# Reading an antibody interface with the putative N-acetyltransferase YoaA

Target, YoaA: MVTKDNPIKVFAIEIEGEAAGSIGIFPQTDIHEKSAEIGYWLSEKYWRNGIMSSAVRDIVKYGFDTFDIVRIYAKPFSSNERSQRVLEKAGFALEARLKKALYKNGEFMDELIYVRFKE

Starting antibody Fv: VH: QVQLVQSGAEVKKPGSSVKVSCKASGYTSNTYLISWVRQAPGQGLEYLGIIFRGSGDPNYNEKFKGRVTITADKSTSTAYMELSSLRSEDTAVYYCARSTMRLLPSPPYPEVWGQGTMVTVSS VL: DVVMTQSPLSLPVTLGQPASISCRSSQSLLNVLGKSVLYWFQQRPGQSPRRLIYEASKRDSGVPDRFSGSGSGTDFTLKISRVEAEDVGVYYCMQKRGLQKTFGQGTKLEIK

The two are predicted to dock like this:
Amino acid sequence: MVTKDNPIKVFAIEIEGEAAGSIGIFPQTDIHEKSAEIGYWLSEKYWRNGIMSSAVRDIVKYGFDTFDIVRIYAKPFSSNERSQRVLEKAGFALEARLKKALYKNGEFMDELIYVRFKE
Amino acid sequence: QVQLVQSGAEVKKPGSSVKVSCKASGYTSNTYLISWVRQAPGQGLEYLGIIFRGSGDPNYNEKFKGRVTITADKSTSTAYMELSSLRSEDTAVYYCARSTMRLLPSPPYPEVWGQGTMVTVSS
Amino acid sequence: DVVMTQSPLSLPVTLGQPASISCRSSQSLLNVLGKSVLYWFQQRPGQSPRRLIYEASKRDSGVPDRFSGSGSGTDFTLKISRVEAEDVGVYYCMQKRGLQKTFGQGTKLEIK
């Protein structure tokens, strides 16, 4: 399934036999080649159970063990407080707030950068 | 690694209640699902219910709805199963078991079972 | 309600010979990801159950390769290619569905 040269980057989250969400890790290129971005979602049915924080911790360990990277980051919207708490519980620290970096549905929003480094 | 340690054996009279504890030890997270299964002497395994330890939301086998209550205490990493209106046929070994979430296509995490708690219901 | 039916319920076997246990579900166990959510457990005398097989056919870590699972949908089989003394115990199939779990009745494997 996974070869030495093409490790899995996108995982389905399964809970007790049901599909519940997804989480992915995306190594960057060029001058960013030592960084990877993560992205994820979870069905609302499973929120507030620590499930996503656990999946994020797992993907961080997988990422540092599998890819030649030293930095993993996520970019939640400033309005997405749930994602921010997930990242904090998974050991990420807020590194930057990019004011008005996002434009959606006629409105500007800030973009946050949460980061975790290889130990 | 992670272990599930259950409370000790109990002898109960018909009509009373029993509450069995299941404590997770080792490095654990609040994301664990805890399920409860029982086994009467010489009989097969019977599912009772499951709880999300984070939210405290239980889900029960319909056969036991109304008599079983499953709860969790995050501060002590302990889940509880209480069975009320006990009858002699509730005599069984009660097991807790932990499930983790699974990130497909990865293999499932190791399943962990408690050692079992014998509950004897007799007059 | 999903009903899980095992056969045989009692299985005496000569050491070194094969054993086969059947499990039938009243409903298909294929989930939306195309996986059969069917498990096999072993319970040795006096012990907690131990998972042997997940996804109908995949061996759990540490399970000897003499154990194999097959089947899809509603009909499943656990096979032991050559029974050893340590294989004595009760074998259960189990399904998961919407946070519900249902066990088969169990198959008691004994050495005759």
């Amino acid at each position: 399934m996974v070869t030495k040269d093409n490790p899995i980057k996108v995982f389905a989250i399964e809970i007790e036999g049901e599909a519940a969400g997804s989480i992915g890790i995306f190594p960057q290129t060029d001058i960013h080649e030592k960084s990877a971005e993560i992205g994820y979602w979870l069905s609302e049915k499973y929120w507030r159970n620590g499930i996503m924080s656990s999946a994020v911790r797992d993907i961080v360990k997988y990422g540092f063990d599998t890819f030649d990277i030293v930095r993993i980051y996520a970019k939640p919207f400033s309005s997405n407080e749930r994602s921010q708490r997930v990242l904090e519980k998974a050991g990420f620290a807020l590194e930057a707030r990019l004011k008005k970096a996002l434009y959606k549905n006629g409105e500007f929003m800030d973009e946050l950068i949460y980061v975790r480094f290889k130990e | 690694q992670v272990q599930l340690v259950q409370s000790g054996a109990e002898v109960k009279k018909p009509g009373s209640s029993v509450k069995v504890s299941c404590k997770a030890s080792g490095y654990t997270s609040n994301t664990y699902l805890i399920s409860w299964v029982r086994q009467a002497p010489g009989q097969g395994l019977e599912y009772l219910g499951i709880i999300f330890r984070g939210s405290g939301d239980p889900n029960y086998n319909e056969k036991f709805k109304g008599r079983v209550t499953i709860t969790a205490d995050k501060s002590t990493s302990t889940a509880y199963m209480e069975l009320s209106s006990l009858r002699s046929e509730d005599t069984a070994v009660y097991y807790c078991a932990r499930s983790t979430m699974r990130l497909l296509p990865s293999p499932p995490y190791p399943e962990v079972w408690g050692q079992g708690t014998m509950v004897t219901v007799s007059s | 309600d999903v009903v899980m039916t095992q056969s045989p319920l009692s299985l005496p076997v000569t050491l070194g010979q094969p054993a086969s246990i059947s499990c039938r579900s009243s409903q298909s166990l294929l989930n939306v990801l195309g996986k059969s959510v069917l498990y096999w457990f072993q319970q040795r005398p006096g012990q907690s159950p131990r998972r042997l097989i997940y996804e109908a056919s995949k061996r759990d870590s540490g399970v000897p390769d003499r154990f194999s699972g097959s089947g899809s949908g509603t009909d499943f089989t656990l096979k032991i290619s050559r029974v050893e003394a340590e294989d004595v115990g009760v074998y259960y199939c189990m399904q998961k569905r919407g946070l519900q779990k249902t066990f088969g009745q169990g198959t008691k494997l004994e050495i005759k």

The site spans a YoaA strand and turn, from Val10 to Ala19, and a neighbouring, largely helical stretch from Tyr46 to Ile59. The antibody's CDR-H3 loop pairs with the strand through backbone hydrogen bonds, while both antibody chains surround target Glu16.

Antibody residues are marked VH or VL, and all others belong to YoaA. Numbering is sequential along each chain and follows no antibody scheme. All structures and binding outcomes are computed, with none confirmed by measurement.

## The tip of CDR-H3

Problem 1. Is the VH Pro105Val variant predicted to bind more strongly than the start?

Solution. No, it is predicted to bind far more weakly. VH Pro105 rests against Met1, Ile8 and Phe11, whereas the variant cannot be placed reliably. Proline's ring may hold the loop in a shape that valine does not maintain.

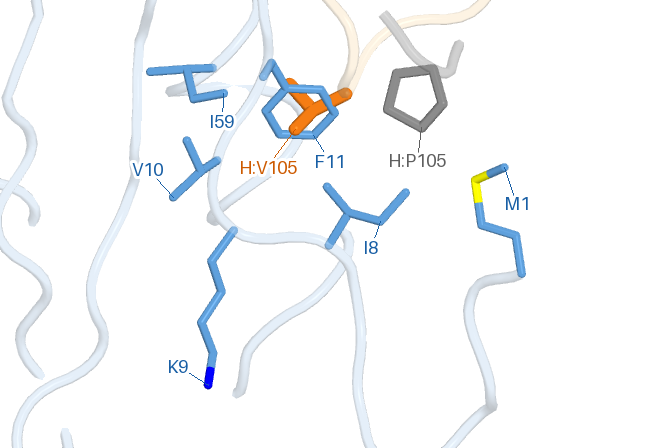
VH Pro105Val, laid onto the earlier pose near Met1, Ile8 and Phe11, with the old side chain gray, the new one orange and target residues blue. Throughout, dashed lines are the polar contacts of just the one model drawn; some don't hold up in repeat predictions, and the text doesn't count them.

Problem 2. Were the binder to carry VH Leu103Val, how would it fare against the running best?

Solution. It is expected to fare worse. VH Leu103 reaches Phe11 and Ile13, but valine keeps only Phe11, and VH Met101 loses Ser54. The shorter side chain probably covers this hydrophobic patch less fully.

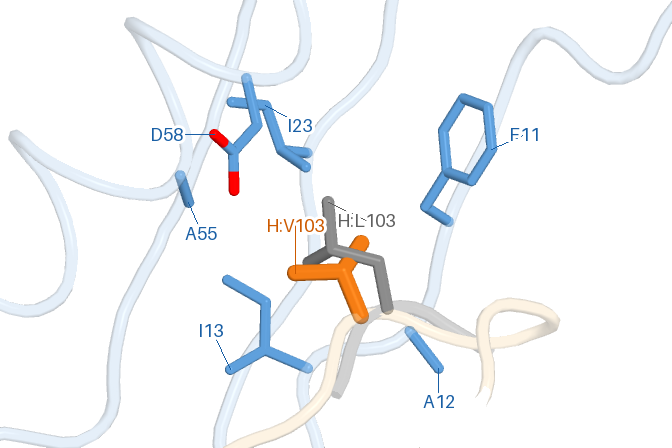
VH Leu103Val beside Phe11 and Ile13.

## CDR-H1 and CDR-H2

Problem 3. Does VH Asn30Asp raise, lower or preserve binding?

Solution. It raises predicted binding and is carried forward. VH Asn30 has no lasting partner, while the similarly sized aspartate forms a salt bridge with Arg57. The added negative charge plausibly explains the gain, and VH Phe52 also picks up Ile51.

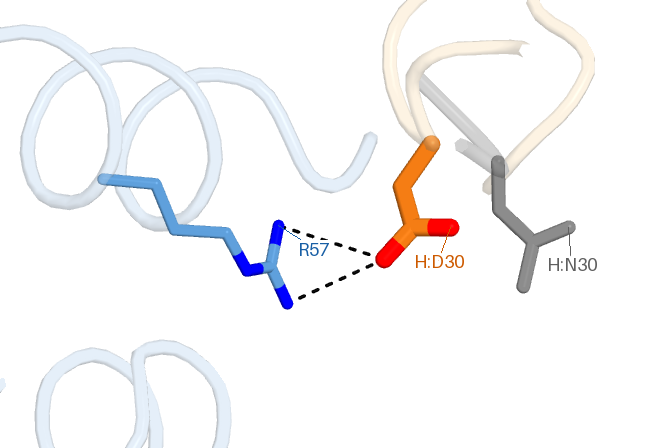
VH Asn30Asp beside Arg57.

Problem 4. What is the call on VH Thr31Ser: keep, cut or indifferent?

Solution. Indifferent; modelled binding is about level, so threonine stays. VH Thr31 lies against Gly50 and Ile51, and serine, a methyl group smaller, holds neither. That packing seems to contribute little.

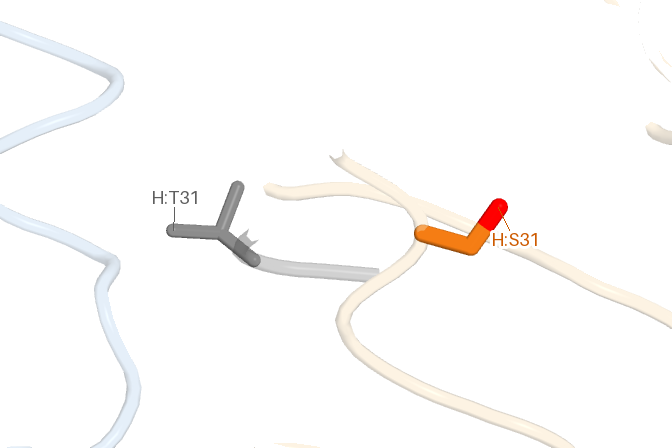
VH Thr31Ser, with the old binder laid onto the new pose.

Problem 5. Does VH Phe52Tyr bring about stronger binding than the running best?

Solution. No, predicted binding weakens sharply. VH Phe52 nestles among Ile15, Tyr46, Asn49 and Ile51, of which tyrosine retains only Tyr46. This largely hydrophobic niche may lack room or a partner for the added hydroxyl.

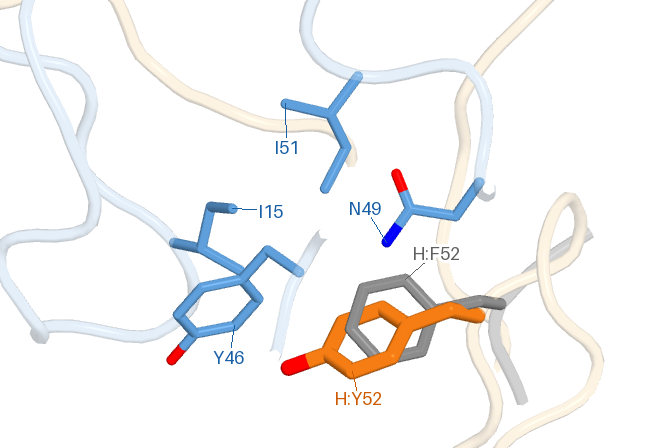
VH Phe52Tyr among Ile15, Tyr46, Asn49 and Ile51.

Problem 6. Is VH Ile50His + VH Phe52Ser predicted to bind more strongly?

Solution. No, it is predicted to bind far more weakly. VH Ile50 leans on Glu16 and VH Phe52 fills its niche, but the variant has no dependable placement. Losing nonpolar surface is a likely cause, though this round cannot separate the changes.

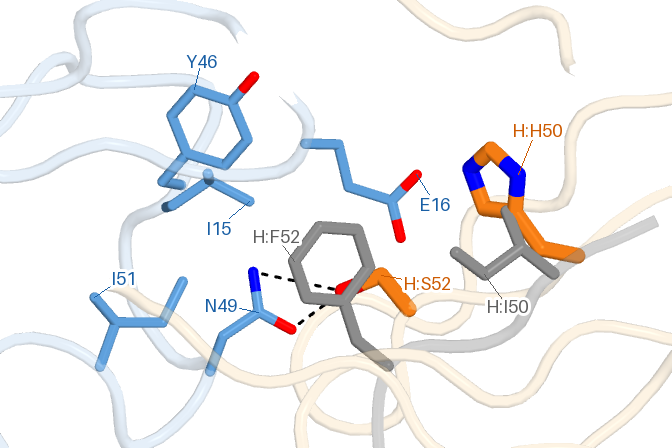
VH Ile50His + VH Phe52Ser near Ile15, Glu16, Tyr46 and Ile51.

## The flanks of CDR-H3

Problem 7. With VH Thr100Arg, how would the binder fare against the running best?

Solution. It is expected to fare better, and the change is kept. VH Thr100 makes no stable contact, arginine just grazes Ser54, and VH Thr31 gains a hydrogen bond to the Asn49 backbone. A positive charge may suit the helix bearing Asp58, but these contacts explain the gain only partly.

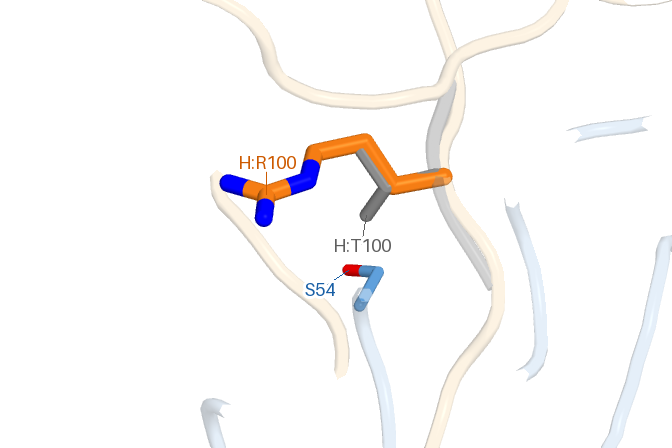
VH Thr100Arg beside Ser54.

Problem 8. Does VH Arg102Lys + VH Tyr109Arg raise, lower or preserve binding?

Solution. It greatly lowers predicted binding. VH Lys102 preserves both the backbone pairing and the salt bridge with Glu14. VH Arg109, however, loses tyrosine's hydrogen bond to Asp58 and forms no salt bridge in its place.

Elsewhere, VH Met101 gains Ile15, but VH Thr31 and VH Ser55 lose hydrogen bonds to Asn49, and VH Leu104 stops packing against Ala12. The contacts cast suspicion on the loss of tyrosine, although neither change is tested alone.

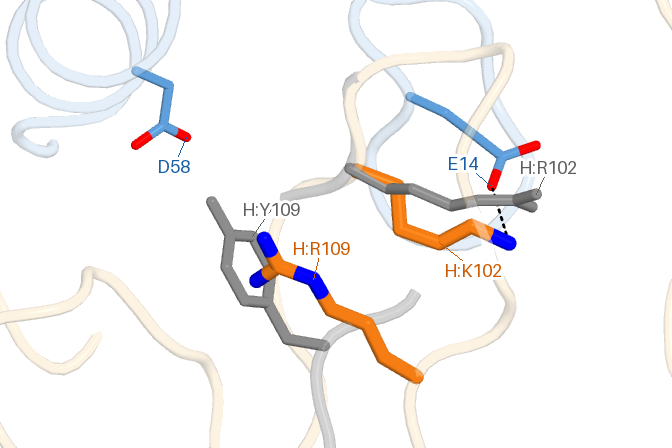
VH Arg102Lys + VH Tyr109Arg with Glu14 and Asp58.

## The VL loops and the rim of the site

Problem 9. Keep, cut or indifferent: VL Val32Ser + VL Leu99His?

Solution. Keep; predicted binding improves, and both changes join the running best. VL residue 32 only brushes Ala19 in either form. In CDR-L3, VL Leu99 lies against Glu16, whereas histidine meets Tyr46, perhaps a favourable pairing of rings.

VH Asp30 gains a hydrogen bond to Ser54, the VH Gly54 backbone bonds to Asn49, and VH Tyr32 meets Ile51. Lost are the VH Arg102 salt bridge to Glu14, the VH Thr31 bond to Asn49 and VH Leu33 packing against Ile15. Neither change can claim the credit alone.

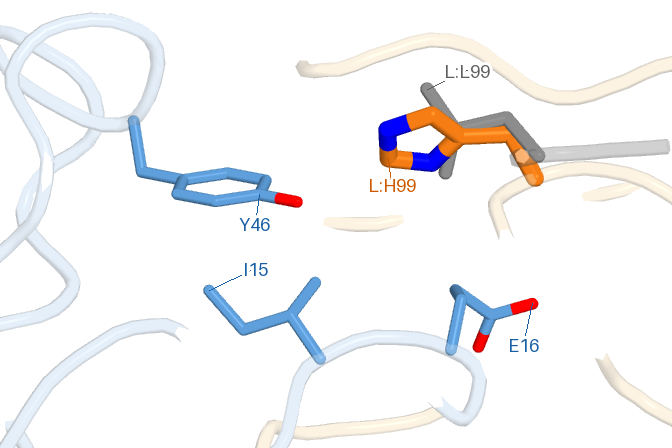
VL Leu99His near Ile15, Glu16 and Tyr46.

Problem 10. Does VH Tyr109Trp + VL Arg97Asn strengthen binding?

Solution. No, modelled binding weakens. Tryptophan lacks tyrosine's hydroxyl and merely skims Asp58, losing the hydrogen bond. VL Arg97 lightly touches Glu16 and Glu18, and asparagine only Glu16.

VH Asp30 also loses Ser54 and Arg57, and VH Gly54 loses Asn49, although VH Arg102 regains its salt bridge and VH Leu103 regains Ile13. Either change could be responsible.

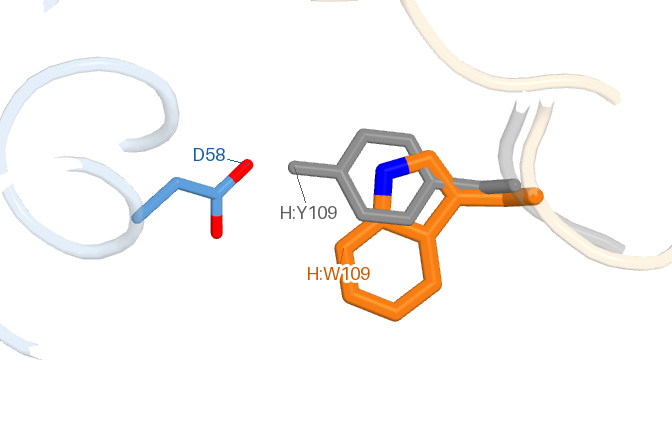
VH Tyr109Trp beside Asp58.

Problem 11. Is the VL Leu33Asn variant predicted to bind more strongly?

Solution. No, it is predicted to be comparable, and leucine stays. VL Leu33, in CDR-L1, rests on Ala12, while asparagine finds no regular partner. This small hydrophobic contact appears dispensable.

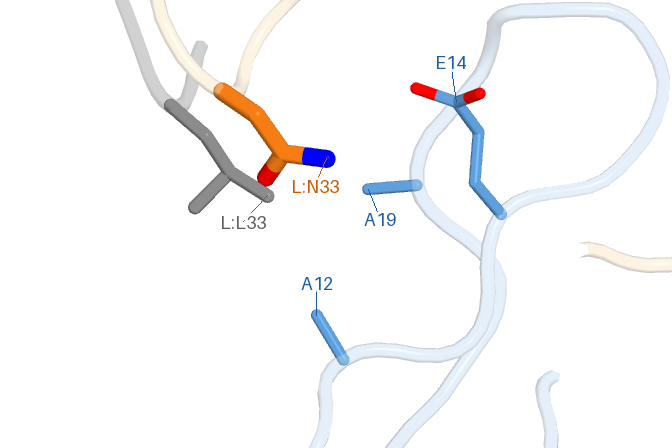
VL Leu33Asn near Ala12, Glu14 and Ala19.

Problem 12. Were the binder to carry VH Tyr27Glu, how would it fare?

Solution. It is expected to be on par with the running best, which stands. VH Tyr27, in CDR-H1, only grazes Arg57, and glutamate makes no lasting contact. An opposite charge nearby seems insufficient unless it engages the arginine.

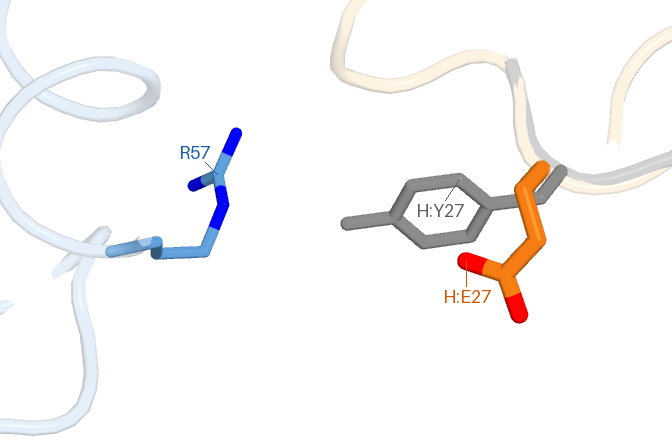
VH Tyr27Glu near Arg57.

## Around target Glu16

Problem 13. Does VH Asp30Trp + VH Leu33Lys raise, lower or preserve binding?

Solution. It lowers predicted binding steeply. Tryptophan forfeits aspartate's bonds to Ser54 and Arg57. VH Leu33 lightly touches Ile15 and Glu16, and lysine forms a salt bridge with the latter.

Meanwhile, Glu16 loses its VH Ile50 packing, VH Ser99 hydrogen bond and VL Lys96 salt bridge, so lysine may simply displace existing partners. Renewed CDR-H3 contacts with Ile13 and Glu14 do not compensate, and each change's share is unknown.

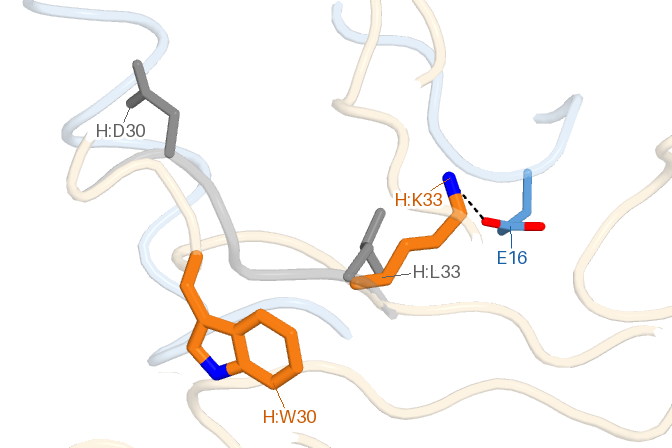
VH Asp30Trp + VH Leu33Lys with Glu16, the old binder laid onto the new pose.

Problem 14. What is the call on VL Arg97His: keep, cut or indifferent?

Solution. Cut; computed binding worsens. Arginine brushes Glu16 and Glu18, but histidine only Glu18. VH Phe52 also loses Ile15, and VL His99 loses Tyr46. Mostly neutral histidine probably complements this acidic turn less well, which would also fit asparagine in round 10.

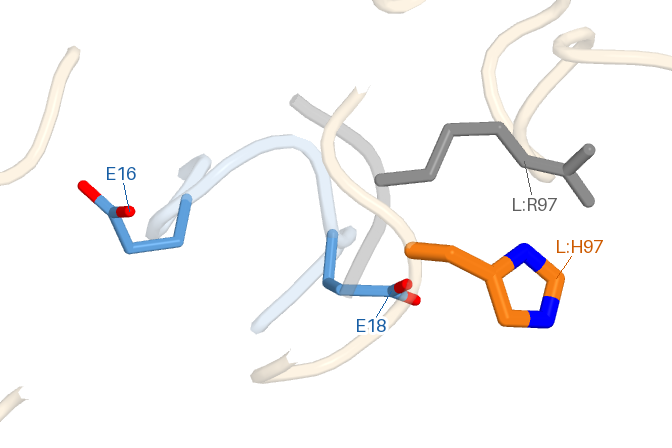
VL Arg97His near Glu16 and Glu18.

Problem 15. Does VH Leu33His + VH Arg102Lys bring about stronger binding?

Solution. No, predicted binding is far weaker. VH Leu33 borders Ile15 and Glu16, and VH Arg102 pairs with the Glu14 backbone. The variant's placement is too uncertain for contacts to explain the loss or assign it to either change.

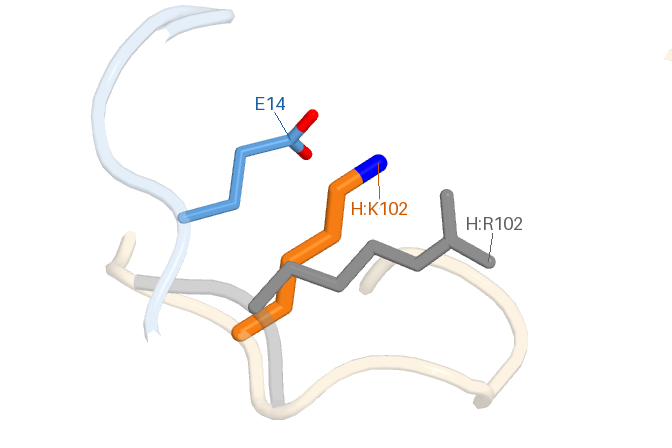
VH Arg102Lys beside Glu14.

Problem 16. Is the VH Ile50Asn variant predicted to bind more strongly?

Solution. No, the prediction is about the same, and isoleucine stays. Asparagine replaces packing against Glu16 with a hydrogen bond, while VH Ser99 loses its own bond to Glu16 and VL His99 loses Tyr46. The gain and losses may cancel.

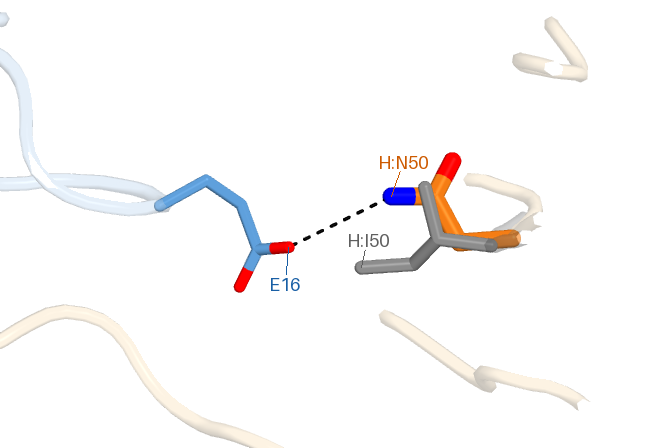
VH Ile50Asn beside Glu16.

## The whole interface

The overall best comes from round 9 and carries VH Asn30Asp + VH Thr100Arg + VL Val32Ser + VL Leu99His. It is predicted to bind far better than the start. In its confidently modelled interface, VH Arg100 hydrogen-bonds to Ser54 and forms a salt bridge with Asp58.

Final design: VH: QVQLVQSGAEVKKPGSSVKVSCKASGYTSDTYLISWVRQAPGQGLEYLGIIFRGSGDPNYNEKFKGRVTITADKSTSTAYMELSSLRSEDTAVYYCARSRMRLLPSPPYPEVWGQGTMVTVSS VL: DVVMTQSPLSLPVTLGQPASISCRSSQSLLNSLGKSVLYWFQQRPGQSPRRLIYEASKRDSGVPDRFSGSGSGTDFTLKISRVEAEDVGVYYCMQKRGHQKTFGQGTKLEIK

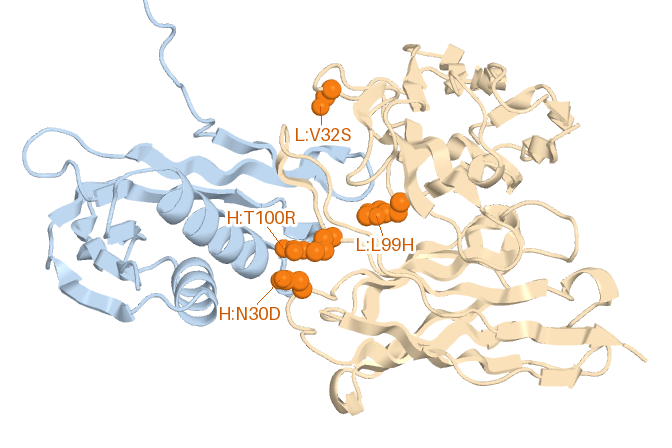
The final complex, with the target pale blue, the binder pale orange and side chains that differ from the start as orange spheres.

The predictions favour a closely fitted hydrophobic centre: phenylalanine at VH 52, leucine at VH 103 and proline at VH 105. VH Met101, never varied, packs between strand and helix, while the VH Arg102 and VH Leu104 backbones pair with the strand.

Around that centre, they favour complementary charges: aspartate at VH 30 for Arg57, arginine at VH 100 for Asp58, and arginine at VL 97 near the acidic turn. The best model also has VH Tyr109 bonded to Asp58, VL His99 against Tyr46, and Glu16 held by VH Ser99, VL Lys96 and VL Lys101.

VH 27, VH 31, VH 50 and VL 33 tolerate the single changes tried. The predictions argue against shortening VH Leu103, swapping VH Pro105 for valine or adding a hydroxyl to VH Phe52. On the weaker evidence of paired changes, they also discourage replacing VH Arg102 or VH Tyr109, or crowding Glu16 with lysine or histidine at VH 33.